User: How can a nanobody grip a helical surface where greasy side chains lie among charged ones, so that covering the first means accommodating the second? My target is an Actinomycetes GlxA family transcriptional regulator with an amidase domain, possibly just one domain of it.

Target: MANSVARRLVMPPHRPGGQAQFVAAPVQVEGEHVLAELMAWALGRLERPLTVADLARRANMSPRHLGRQFRSVSGQAPLQWLLAQRVRRAQELLESTGESVESVARSTGMGTATTLRRQFKRVVGVTPDTYRRSFRGAL

Starting nanobody: QVQLAESGGGLVQPGGSLRLSCSASGGFLNVWRMGWYRQAPGKQRELVASIRWEYKGRTNYADSVKGRFTISRDNVEKRVYLEMNNLKPEDTAVYYCNANSFLGLYWGQGTQVTVSS

The predicted pose of the binder on its target:
Amino acid sequence: MANSVARRLVMPPHRPGGQAQFVAAPVQVEGEHVLAELMAWALGRLERPLTVADLARRANMSPRHLGRQFRSVSGQAPLQWLLAQRVRRAQELLESTGESVESVARSTGMGTATTLRRQFKRVVGVTPDTYRRSFRGAL
Amino acid sequence: QVQLAESGGGLVQPGGSLRLSCSASGGFLNVWRMGWYRQAPGKQRELVASIRWEYKGRTNYADSVKGRFTISRDNVEKRVYLEMNNLKPEDTAVYYCNANSFLGLYWGQGTQVTVSS
């Protein structure tokens, strides 16, 4: 039971534009059953509004307990983790598709192009348009 | 908890070469992208190079370094390298390693590269 849940936690879901690379060594994490399921659930719903309260309710935890579990496993608060996953999805879309920044914002749960530009630049250090140009065709 | 450590920075003359290394520690092995960013004083951080952890390892480079820099990886040790050749004064910056994993997005503390006569 614990090893299979740990493997699900370290095995990323299949993603458009590329196969996630499986890493052989499973990771043992505390609270792994509930947290692994919560993370997988959230990854399938990145485009939707998600709050700490939503995550806590799904996991049947208080927000404080949820925060401790996320920091223990990932080193990040729940919304920081969620933002990182949204930014990662945005990077993948910018690299592999021609979707507009507006469409990427919707697909990743950022809502608007303005929000995506702000959050992406803060986290990655460059704008979404500059990032895309780094992956060819920008002369 | 995942930690990234950069090494290999230093002072080098124009036209010289350096090799940066970044290692991930903390027991987490599910990384699907690593990259190098840089930030010069007074400038915004910029992407230098990235590599995906798919089996063929797609790479990408900023136009300013294409042909001079090479990113590579060691899947066993979870380490990424940046070979920097024909260095120019405009390459002077703090170089940061970055990693995307299932557990989050992580940054190293940076290593200084200075290209000066």

Expert: It has to match shape and charge together. Nothing here is measured in a lab: a model predicts the structures and judges each edit's effect. Numbering runs sequentially along each chain.

At the start, binder R33 and R52 form salt bridges with target E95. In the binder's CDR3 loop, F102 rests against target L9, M39 and L43, while its backbone hydrogen-bonds to W81 and Q85.

User: What does N100->R + L103->Y do to the binder?

Expert: It makes binding far less likely, by the model. Originally, binder N100 hydrogen-bonds to target Q91, and L103 skims the surface around target W81. The variant cannot be placed reliably, so its contacts offer no explanation. The starting design stays.

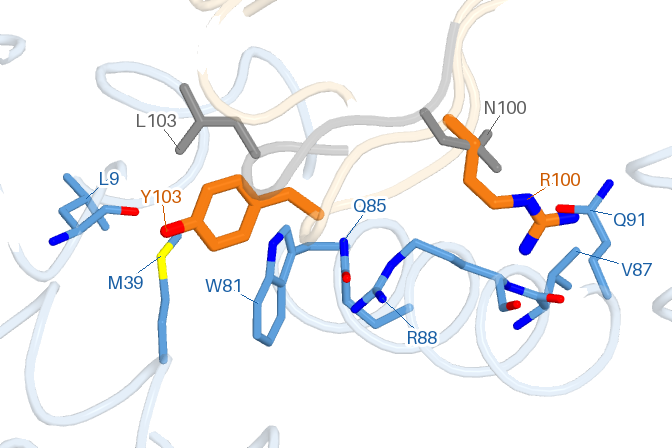
N100->R + L103->Y is laid onto the earlier pose near target W81, R88 and Q91, with old side chains gray, new ones orange and target residues blue. Only one of the repeated predictions is pictured each time, with dashes for its possible hydrogen bonds; the text goes by what most predictions agree on, which may be fewer bonds.

User: What about S101->T + G104->A + L105->A?

Expert: This variant is also much less likely to bind, by the model, and is dropped. Binder S101 and G104 only graze the target, while L105 leans on target V123 and makes a backbone hydrogen bond to Q76. No dependable pose emerges, though trimming the leucine may remove useful packing.

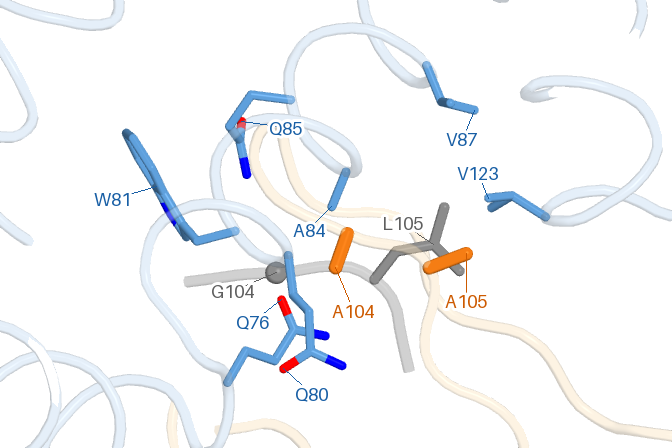
G104->A + L105->A is overlaid on the earlier pose beside target Q76, A84 and V123.

User: And E54->H + S101->D + L105->V?

Expert: The predicted chance of binding falls sharply, so the starting design stands. Binder E54, in CDR2, has only a glancing contact with target G18 to lose. Valine shortens the side chain that reaches target V123, but the new placement is uncertain and any of the edits could be responsible.

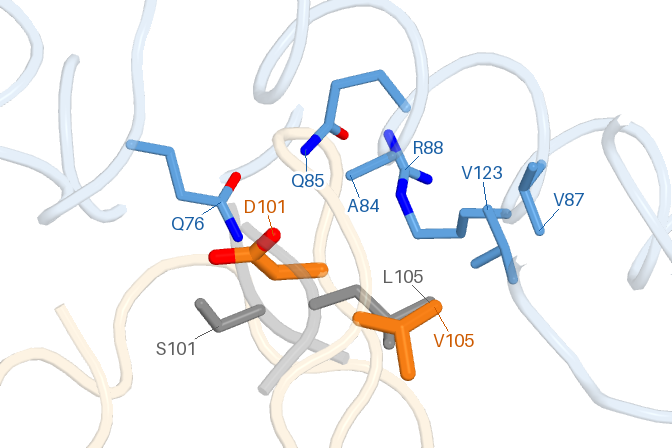
S101->D + L105->V appears on the earlier pose near target Q85, R88 and V123.

User: How does N30->F + L105->F fare?

Expert: It is more likely to bind, by the model, and becomes the best design so far. In CDR1, N30 merely brushes the target, whereas F30 lies against target R7 and A20. Binder F105 keeps the backbone bond to target Q76 and extends its packing from V123 to A84 and V124. The ring plausibly covers this nonpolar patch better, although the two edits' effects cannot be separated.

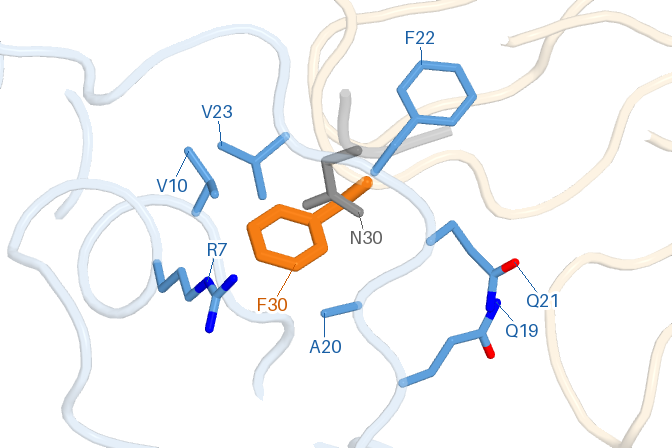
N30->F is shown with target R7, A20 and Q21.

User: On that background, what does N100->R + L103->Y do?

Expert: Binding becomes far less likely in the model, and the pair is discarded. Before the edits, binder N100 touches target R88 and hydrogen-bonds to Q91, while binder L103 meets target S74. Afterwards there is no trustworthy arrangement to interpret.

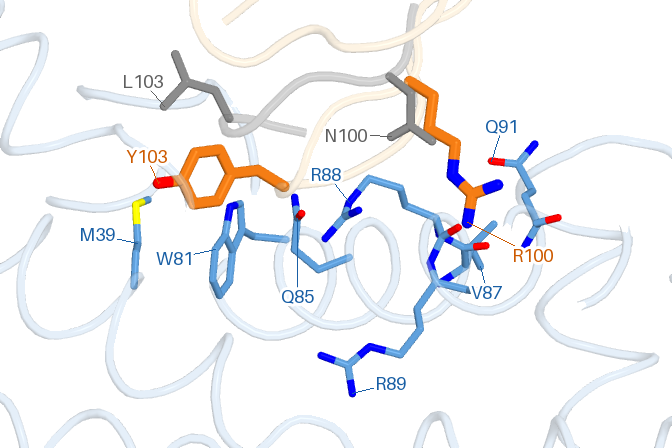
N100->R + L103->Y is superimposed on the earlier pose by target W81, R88 and Q91.

User: What about W32->D + Y55->K + N100->R?

Expert: The model rates this variant more likely to bind, and all three edits carry forward. Binder D32 trades tryptophan's packing against target P12 and R88 for a salt bridge to R88. Binder K55 gives up tyrosine's contact with target P16. Binder R100 retains the contacts with target R88 and Q91 and adds a salt bridge to E92.

R100 also brings positive charge close to target R88. D32 may offset that, which could explain why the earlier arginine variants fare differently. The pose shifts too: binder R33 gains a bridge to target E92, while binder F105 and Y106 lose their hydrogen bonds.

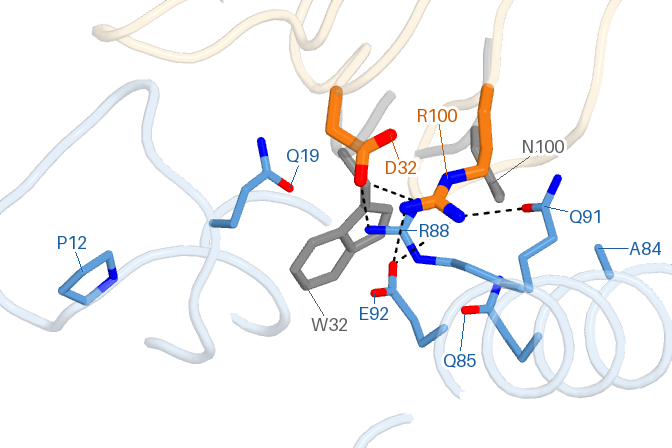
W32->D + N100->R is shown among target P12, R88, Q91 and E92.

User: What happens with R33->V + S50->Y + F105->M?

Expert: Predicted binding is much less likely, so none is kept. In the best design so far, binder R33 pairs with target E92 and E95 and hydrogen-bonds to Y131. Binder F105 lies across target A84, V87, R88, Q91 and V123, and binder S50 scarcely reaches target F135. The variant has no reliable pose, but losing both the charge and the ring is a plausible cost.

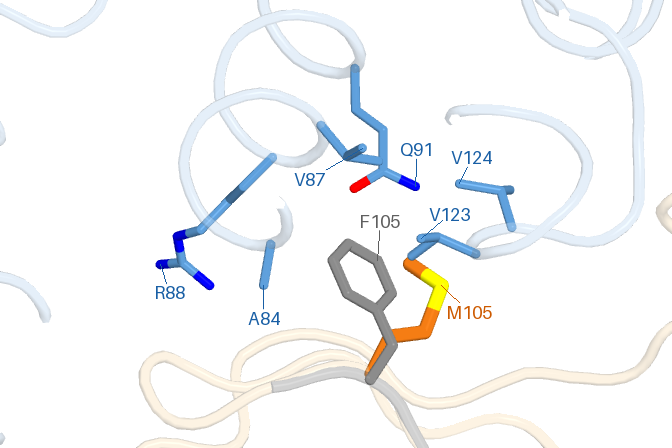
F105->M is laid onto the earlier pose beside target A84, V87 and V123.

User: And F28->L + L103->Y?

Expert: This one is more likely to bind, by the model, and is now the best design so far. Binder position 28 has no lasting target contact either way. Binder Y103 keeps leucine's contact with target S74 but not A6, and binder F30 loses target R7 and V10. These contacts do not explain the gain. Still, R100 and Y103 now coexist, so their earlier results appear to depend on the surrounding sequence.

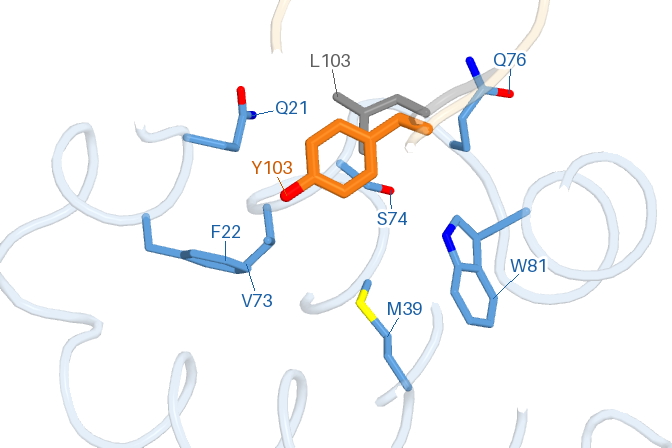
L103->Y is shown near target V73, S74 and W81.

User: What comes of R33->L + R100->H?

Expert: The modelled likelihood of binding drops steeply, and both arginines stay. In a shifted pose, binder L33 only grazes target Q91, and binder H100 keeps just the hydrogen bond to it. Their salt bridges are gone, suggesting that leucine and a mostly neutral histidine are poor partners for target E92 and E95.

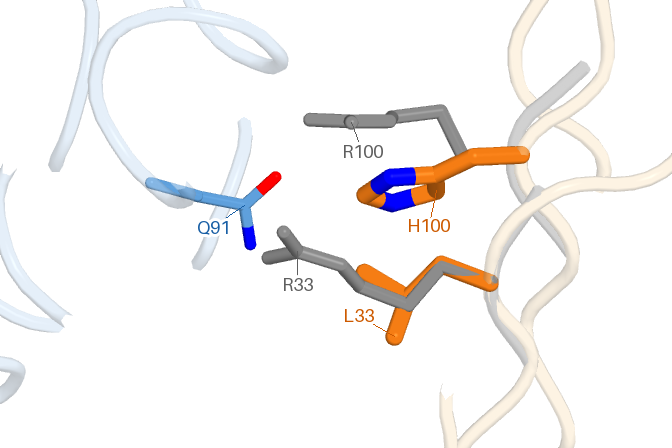
R33->L + R100->H is shown by target Q91, with the old binder laid onto the new pose.

User: How about F30->I + Y103->N?

Expert: It is far less likely to bind, by the model, and is set aside. Binder I30 reaches target A24 where F30 has no stable contact, and binder N103 still touches target S74. The pose moves, with binder F102 gaining target M11 but losing its backbone bond to W81. That bond may matter more than the added packing.

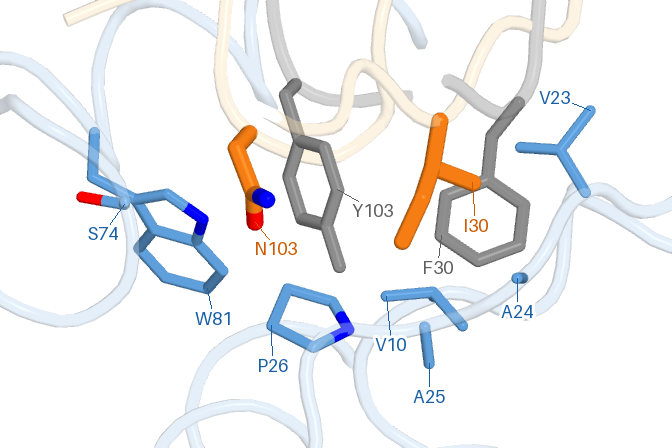
F30->I + Y103->N appears with target A24, S74 and W81.

User: What does F30->N + Y103->A + F105->I give?

Expert: A variant the model finds much less likely to bind, so nothing changes. Its placement is unresolved. The smaller side chains may give up binder Y103's contact with target S74 and binder F105's broad coverage around target V87.

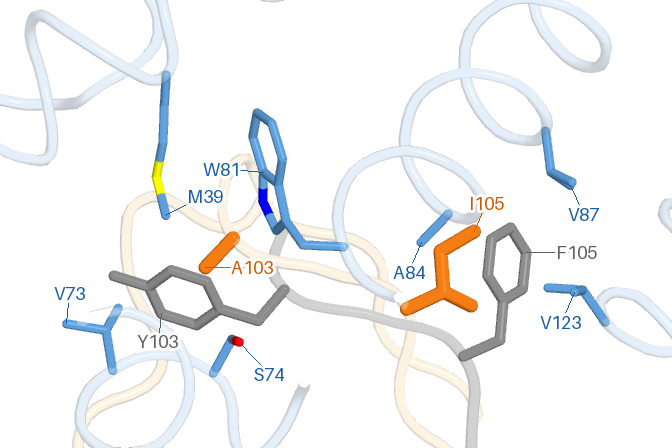
Y103->A + F105->I is shown near target S74, V87 and V123.

User: And L29->F + Y103->K?

Expert: By the model, binding is far less likely, and neither edit is retained. Binder L29 has no consistent target contact, while lysine replaces the ring beside target S74 with a flexible, charged chain. Without a credible pose, the cause stays open.

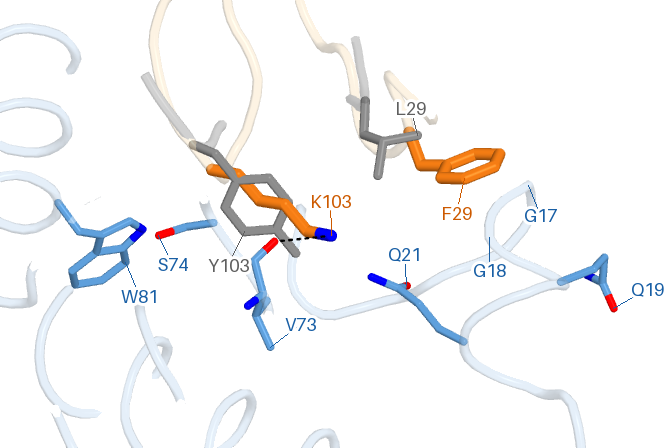
L29->F + Y103->K is drawn with target Q19, Q21, S74 and W81.

User: What about S101->L + F105->Y?

Expert: This pair makes predicted binding much less likely and is dropped. Binder S101 hydrogen-bonds to target R88 through its backbone, which a bulkier side chain might displace. Tyrosine adds a hydroxyl to a ring in largely nonpolar surroundings. Both explanations are tentative because the variant cannot be confidently positioned.

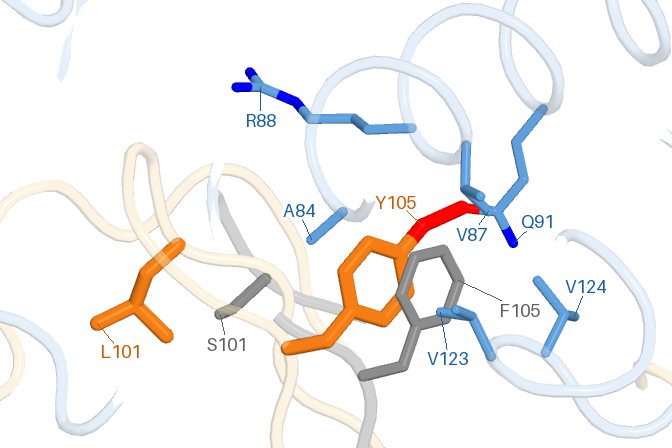
S101->L + F105->Y is shown beside target V87, R88 and V123.

User: How does R100->N + F102->L turn out?

Expert: It is far less likely to bind, by the model, and is not kept. Binder N100 holds target Q91 but lacks the bridge to E92. Binder L102 preserves both backbone bonds and touches target M39, yet loses packing against L43 and W81. As the pose shifts, binder D32 approaches the like-charged target E92. Poorer packing and poorer charge pairing may both contribute.

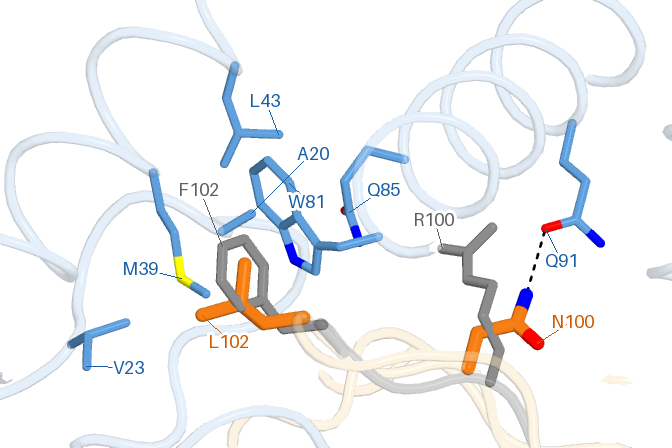
R100->N + F102->L appears among target M39, L43, W81 and Q91.

User: And R100->K + Y103->T + F105->W?

Expert: The model judges binding much less likely, leaving the best design so far unchanged. There is no dependable pose. Lysine keeps the charge but may not reproduce arginine's bonds to target Q91 and E92, threonine removes the ring by target S74, and tryptophan may be too bulky near target V87.

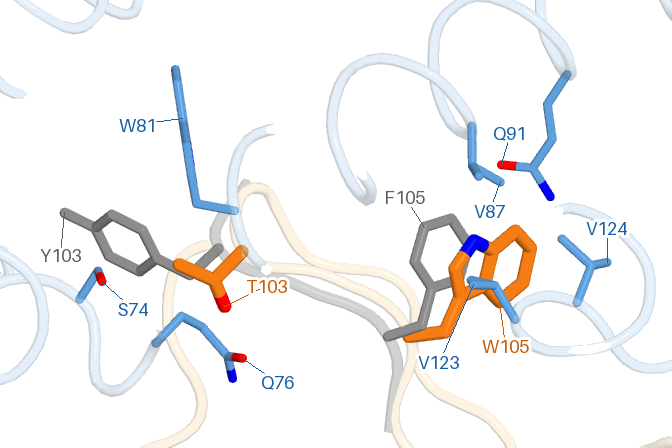
Y103->T + F105->W is overlaid on the earlier pose near target S74, V87 and V123.

User: Which design is best overall?

Expert: The one carrying F28->L + N30->F + W32->D + Y55->K + N100->R + L103->Y + L105->F. By the model, it is far more likely to bind than the start, and its interface is confidently predicted.

Final nanobody: QVQLAESGGGLVQPGGSLRLSCSASGGLLFVDRMGWYRQAPGKQRELVASIRWEKKGRTNYADSVKGRFTISRDNVEKRVYLEMNNLKPEDTAVYYCNARSFYGFYWGQGTQVTVSS

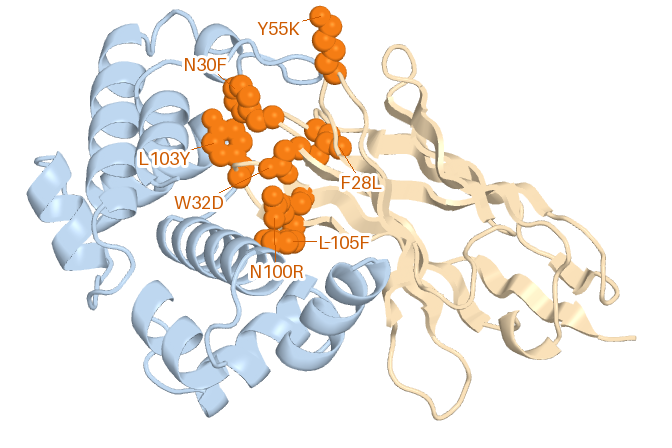
The whole final complex shows the target in pale blue, the binder in pale orange and side chains that differ from the start as orange spheres.

User: What does this target want from a binder?

Expert: The predictions favor matched charges beside aromatic packing. Arginines at binder positions 33 and 100 meet the acidic patch of target E92 and E95, while aspartate at binder position 32 pairs with target R88. Binder F102 covers target M39, L43 and W81, with backbone bonds to W81 and Q85. Binder F105 covers the patch around target V87 and V123, and binder Y103 sits by target S74. The binder's framework, including Y37, L47, N60 and W107, adds contacts around target V123 to V126, S134 and F135.

The predictions disfavor variants that remove those arginines, replace the rings at 102 or 103, or put smaller, more polar or bulkier residues in place of F105. Since every edit comes with others, these are preferences for combinations, and an edit disfavored in one background may suit another.